# Side-chain replacements in a minibinder against a stress-response A/B barrel protein

The target is a stress-response A/B barrel domain-containing protein from Bacteroidota.

Target sequence: MENRRKFMKKMAAGLAATGLVSVSATTEAANSPMKKVFVHHVFFWLKEPKNAEARKAFEKGIHALVKVPQIQSYHIGTPVESPREVVDDSFTYSYIAFFKNGADQDIYQTHPIHLKFVEDCQHLWEKVIVYDAIN

Starting binder: SGEERALIKELAAQLRELGKRPETLFSEMIRGFTRRFIRLKRAGDKERSMRVLKFLVRMLRRPLAQ

Structure prediction before any mutation:
């Protein structure tokens, strides 16, 4: 007679043999802290934030930018409107990228893809703010 | 190298002309990449320093660089 625990172990072992699932006992907390990273967070204010062609050109540029190999993960977004005064919703785009460390971010800064982004898109924005942070 | 020397001479001339104008977001960006070029050149990083040098000269040659 097999109990539920024994049955689940057999199923997990079978899946591991197929190479589709690891039989790891490791579990991660849903909201555990990130491993050591370098956070590069940039807010852009476009000169013409309601101009569809300007937004299309910027989006084309920023989505090409995130192909730089040193970027571990990223988010590109627009502001969420809020009545709360502490919520600054005045920017046009929010761009955040995560790097292994400051050295990888330095490589990113001079990467040909990044230089092309600046060359193609710098004229589109009137203001930029950068927040770089480590843990 | 002769190419690098020529580009540095052009960069210096263009920076002097840019410095005669009020600071803009463009000129601030140019100044930032210039500091990075100097740092890379002092570190002996020939590939990245040349890449940044060429980028700076291209940006300053553009009609919209004003």
């Amino acid at each position: 007679m097999e109990n539920r625990r024994k049955f689940m172990k057999k199923m997990a072992a079978g899946l591991a043999a197929t190479g589709l699932v690891s039989v790891s006992a490791t579990t991660e907390a849903a909201n555990s802290p990130m491993k050591k990273v370098f956070v590069h967070h940039v807010f852009f204010w476009l000169k013409e934030p309601k101009n569809a062609e300007a937004r299309k050109a910027f989006e084309k540029g920023i989505h090409a930018l995130v192909k730089v190999p040193q970027i571990q993960s990223y988010h590109i977004g627009t502001p969420v409107e809020s009545p709360r005064e502490v919520v600054d919703d005045s920017f046009t785009y929010s761009y955040i990228a995560f790097f292994k460390n400051g050295a990888d971010q330095d490589i990113y800064q001079t990467h040909p893809i990044h230089l092309k982004f600046v060359e193609d898109c710098q004229h589109l924005w009137e203001k930029v703010i950068v927040y770089d942070a480590i843990n | 190298s002769g190419e690098e020397r020529a580009l540095i001479k052009e960069l210096a001339a263009q920076l002097r002309e840019l410095g005669k104008r009020p600071e803009t977001l463009f000129s601030e960006m140019i100044r930032g990449f210039t500091r990075r070029f100097i740092r890379l050149k002092r570190a002996g990083d020939k590939e990245r320093s040349m890449r940044v040098l060429k980028f700076l000269v291209r940006m300053l040659r553009r009609p919209l660089a004003q």

Nothing here is measured; every structure and every effect on binding is a prediction.

## F26→M + R58→L

Binder F26, in helix 2, grazes target Q122, and R58, in helix 3, forms a salt bridge with target E119. This mutant's predicted affinity falls far below that of the starting design, which remains the running best. It cannot be placed reliably on the target. Leucine cannot keep the salt bridge, but the missing ring may matter too.

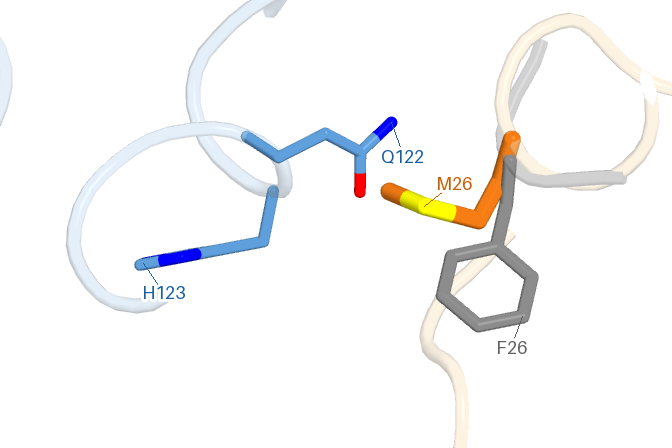
F26→M laid onto the earlier pose near target Q122 and H123, with the old side chain gray, the new one orange and target residues blue. Only one of the repeated predictions is pictured each time, with dashes for its possible hydrogen bonds; the description keeps to bonds found in a majority of the models.

## F33→Y + M59→I

Binder F33, in helix 2, rests on target L115, and M59, in helix 3, lies against target E119. Here's what the pair does: it lowers predicted affinity, and is dropped. Y33 keeps L115 and adds hydrogen bonds to target H114 and the Q109 backbone, while I59 only brushes V118 and E119. Poorer packing by the branched isoleucine may outweigh the new bonds, though neither replacement is tested alone.

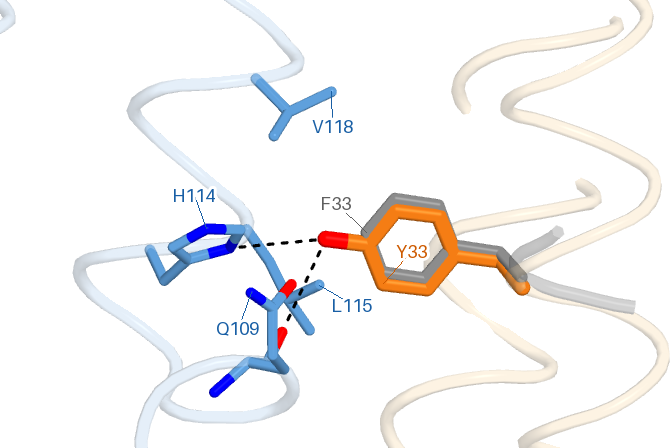
F33→Y among target Q109, H114, L115 and V118.

## R62→K

Binder R62, in helix 3, leans on target E119 and hydrogen-bonds to its backbone. Note that lysine is expected to leave the complex about as stable, so arginine stays. K62 preserves both contacts and adds a salt bridge to E119. Either long, positive side chain seems to serve.

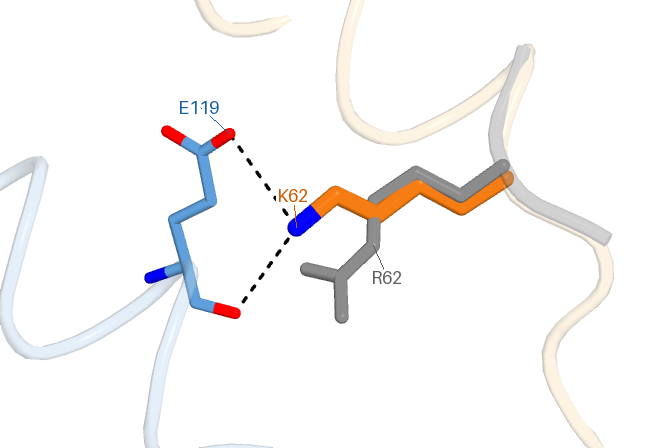
R62→K beside target E119.

## R48→Y + R51→K

In binder helix 3, R48 pairs with target D106, while R51 hydrogen-bonds to the target's T110 backbone and lies across P112 and L115. With these replacements, the binder is predicted to grip worse, and neither is kept. Y48 skims P112 and K51 retains only P112. Binder F33 and L40 pick up target H114 and T110 respectively, apparently too little to repay the lost polar bonds and packing.

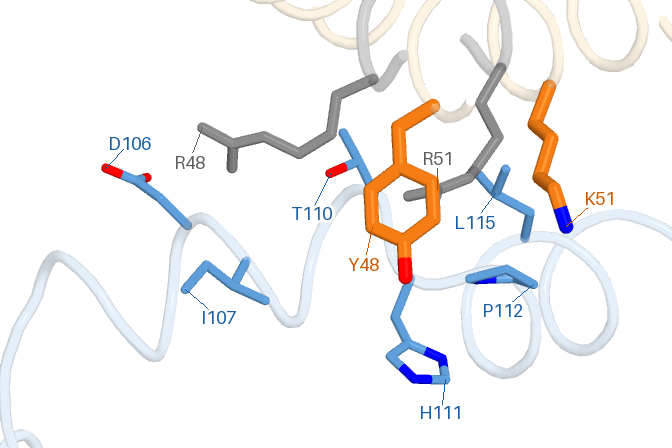
R48→Y + R51→K near target D106, T110, P112 and L115.

## F33→I + F55→V

Both binder rings touch target L115, and F55, in helix 3, also covers V118 and E119. The mutant's computed affinity drops far below the running best, and it is discarded. No dependable bound arrangement emerges. The smaller, branched side chains probably cannot fill the space over this nonpolar patch.

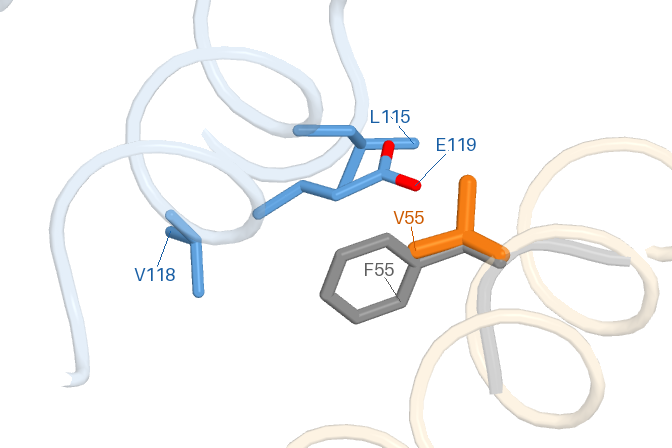
F55→V superimposed on the earlier pose, with target L115, V118 and E119.

## M59→R

Binder M59 sits against target E119. Here's what arginine does: it sharply lowers predicted affinity, so methionine stays. Although a positive charge beside glutamate looks attractive, the mutant has no convincing docked position. The site may need nonpolar packing against the glutamate's carbon stem instead.

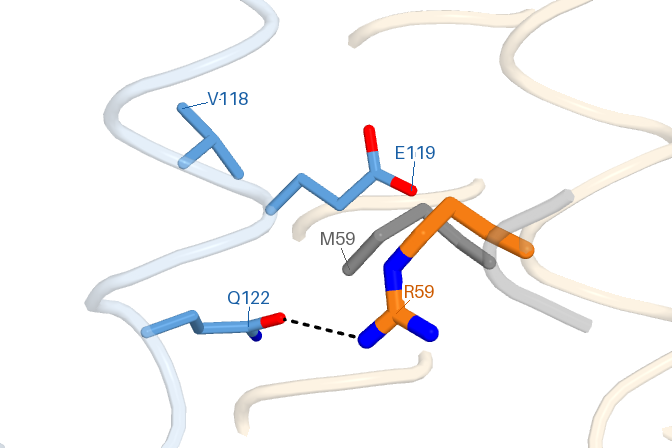
M59→R near target V118, E119 and Q122.

## F55→M

Binder F55 spans target L115, V118 and E119. Methionine is expected to weaken the complex greatly, and is not adopted. The binding geometry becomes uncertain. Hydrophobicity alone seems insufficient, perhaps because a flexible chain cannot reproduce the ring's broad, rigid face.

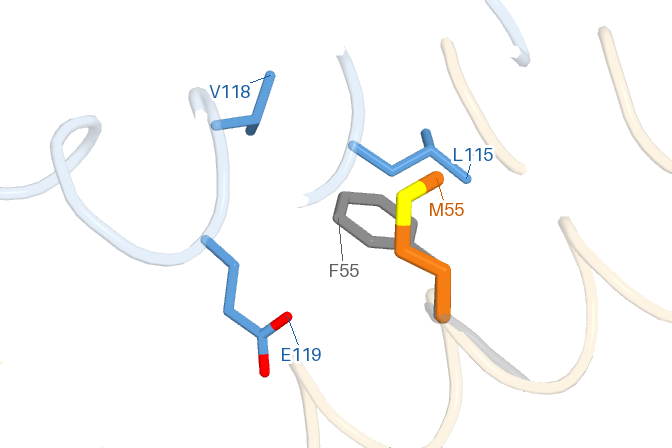
F55→M laid onto the earlier pose beside target L115, V118 and E119.

## R36→P

Binder R36, in helix 2, makes a salt bridge with target D106 and contacts Q109 and T110. With proline, the modelled grip is about the same, and the running best stands. P36 only grazes Q109 and T110, but binder F33 gains packing against target Q109 and H114. That may offset the lost bridge and proline's usual cost in a helix, or the bridge may be worth little.

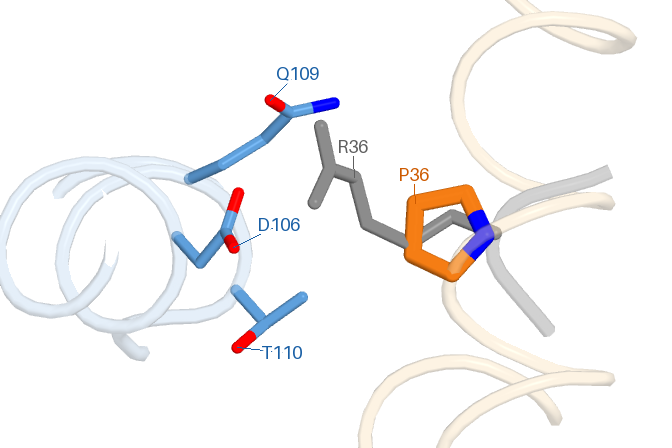
R36→P opposite target D106, Q109 and T110.

## L25→V + F33→I

Binder L25, in helix 2, touches target E126 and K127, while F33 meets target L115. Predicted affinity for this mutant is far below the running best, so the pair is set aside. V25 keeps only E126 and I33 has no lasting target contact, although binder R58 gains packing on target E119. Losing the ring's contact with L115 is a plausible cause.

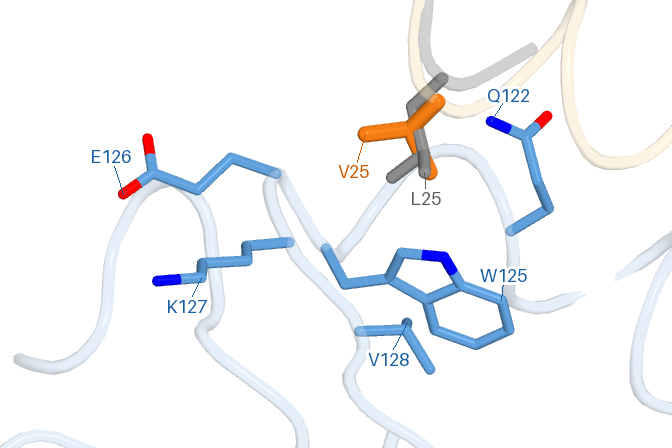
L25→V near target Q122, W125, E126, K127 and V128.

## L25→V

Here only binder L25, the neighbor of target E126 and K127, changes. Here's what valine does alone: it raises predicted affinity, giving a new running best. V25 touches just E126, so the contacts do not explain the gain. The comparison does point to F33→I as the damaging replacement in the preceding pair.

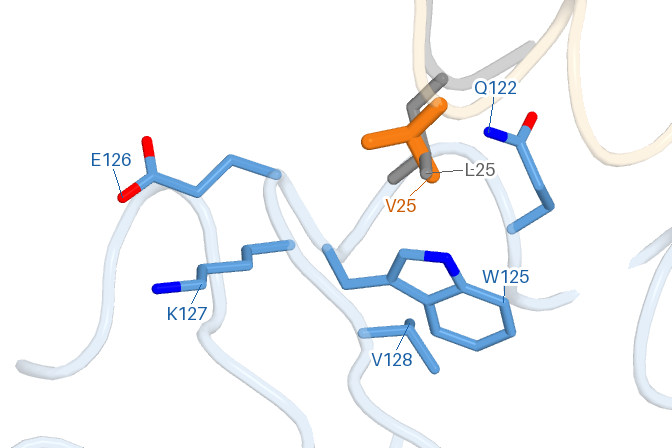
L25→V beside target E126 and K127.

## F55→Q + R58→E

Binder F55 covers target L115, V118 and E119, and R58 pairs with that same glutamate. Note that these replacements are expected to weaken the complex severely; both are dropped. No trustworthy pose results. Probably glutamine suits the nonpolar patch poorly and E58 repels target E119, but their shares cannot be separated.

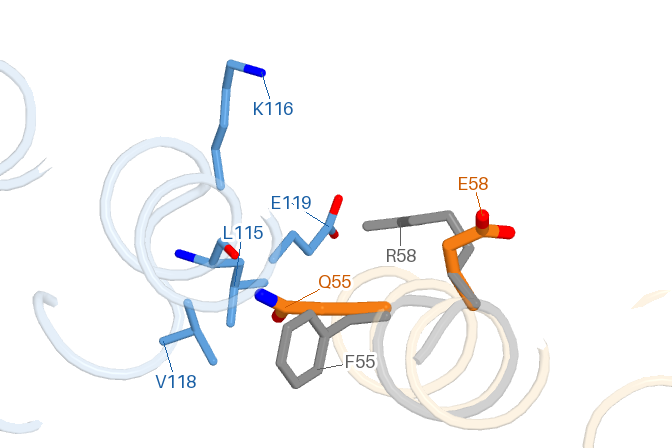
F55→Q + R58→E overlaid on the earlier pose, with target L115, K116, V118 and E119.

## M29→F + R58→H

Binder M29, in helix 2, nestles against target V118 and Q122, while R58 bridges to target E119. With this pair, the binder is predicted to grip far worse, and the running best is unchanged. Its placement is unresolved. Phenylalanine may crowd the site, and the shorter, mostly neutral histidine is unlikely to maintain the bridge.

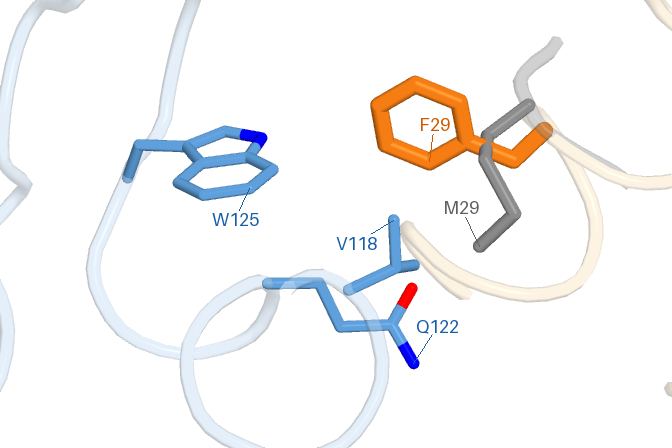
M29→F near target V118, Q122 and W125.

## Q14→L + P63→E

Neither binder Q14, in helix 1, nor P63, in helix 3, touches the target consistently. The mutant's predicted affinity rises above the running best, and both replacements are carried forward with V25. The new residues make no steady contact either. Elsewhere, binder M59 gains target V118 and R62 gains packing on E119, while F55 loses E119. Removing proline may settle helix 3, though L14 could equally help the fold.

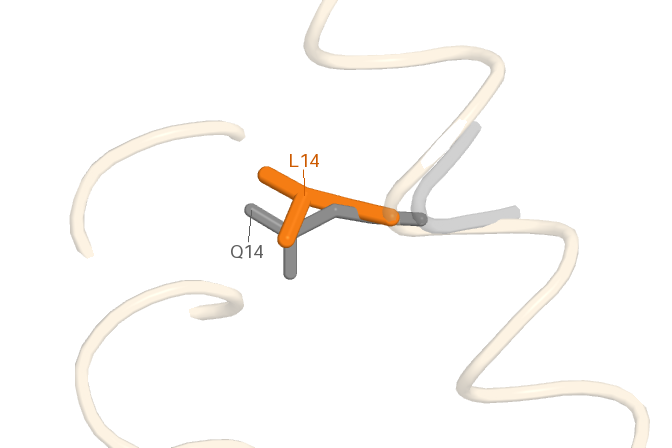
Q14→L, with no target residue near enough to draw.

## F55→K

Binder F55 now rests on target L115 and V118. Here's what lysine does: it lowers computed affinity drastically, so phenylalanine stays. There is no reliable model of the complex. Burying a charge here is probably costly, and the earlier methionine result suggests that losing the ring is damaging in itself.

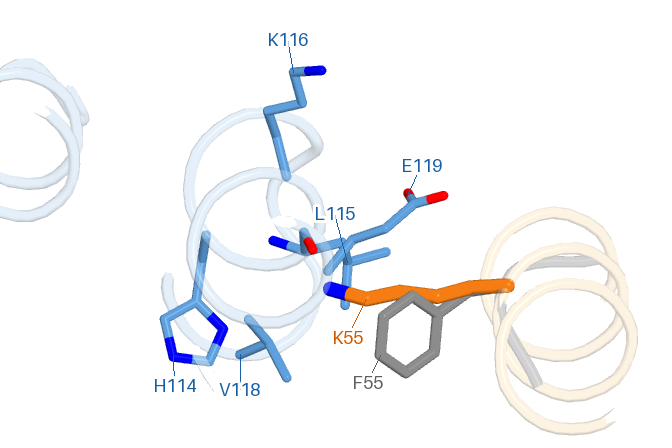
F55→K laid onto the earlier pose near target L115, V118 and E119.

## R36→N

Binder R36 still pairs with target D106 and lies along Q109 and T110. Asparagine is expected to leave the strength of the complex essentially unchanged, and is not retained. N36 makes only glancing contact with all three. As with proline, the arginine's bridge appears dispensable.

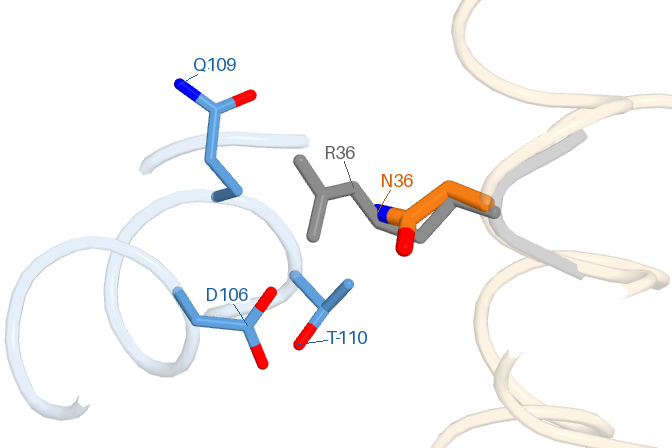
R36→N facing target D106, Q109 and T110.

## L18→N + R36→I

Binder L18, in helix 1, has no persistent target contact, whereas R36 engages target D106, Q109 and T110. With both replacements, the binder is predicted to grip better and becomes the running best. N18 makes no steady contact, and I36 merely brushes Q109 and T110. These contacts do not account for the gain, and neither replacement can take the credit alone.

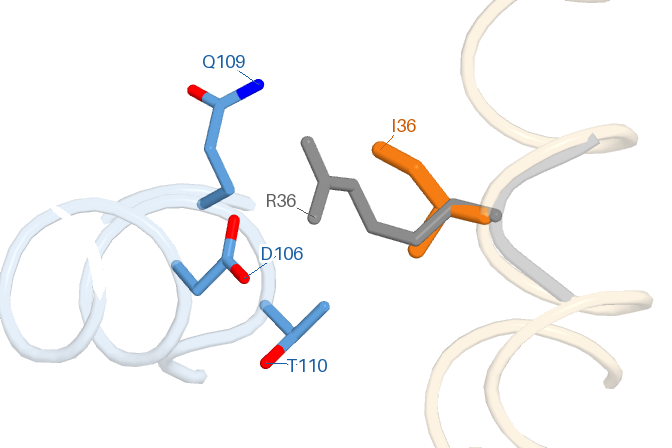
R36→I alongside target D106, Q109 and T110.

## The best design and what the target favors

The best design carries Q14→L + L18→N + L25→V + R36→I + P63→E. It is predicted to bind far better than the start, with a confidently modelled interface.

Final binder: SGEERALIKELAALLRENGKRPETVFSEMIRGFTRIFIRLKRAGDKERSMRVLKFLVRMLRRELAQ

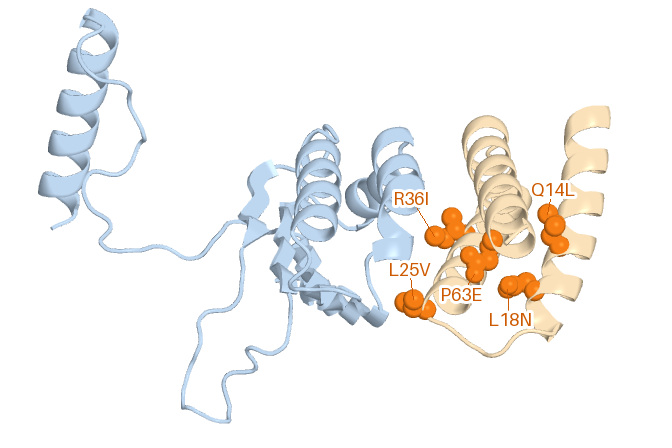
The whole final complex, with the target pale blue, the binder pale orange and side chains that differ from the start as orange spheres.

The predictions favor a nonpolar center on binder helices 2 and 3, covering target L115 and V118. That means phenylalanine at 33 and 55, flanked by methionine at 29 and 59. The evidence is firmest for F55, since M29 changes only in a pair. Toward one edge, binder F26 meets target Q122, and valine is preferred to leucine at 25, against target E126.

Around this center, the favored design uses arginines: R39 pairs with target D106, R58 pairs with E119, and R51 and R62 reach the backbones of T110 and E119. Lysine serves about as well at 62, and position 36 needs no charge. Positions away from the interface are worth exploring, though their individual contributions remain unresolved.

The predictions argue against removing the ring at binder position 33 or 55, or putting arginine at 59. They also caution against replacing R58, or R48 and R51 together, though that evidence comes only from double mutants. Extra hydrogen bonds or salt bridges do not by themselves ensure better predicted binding.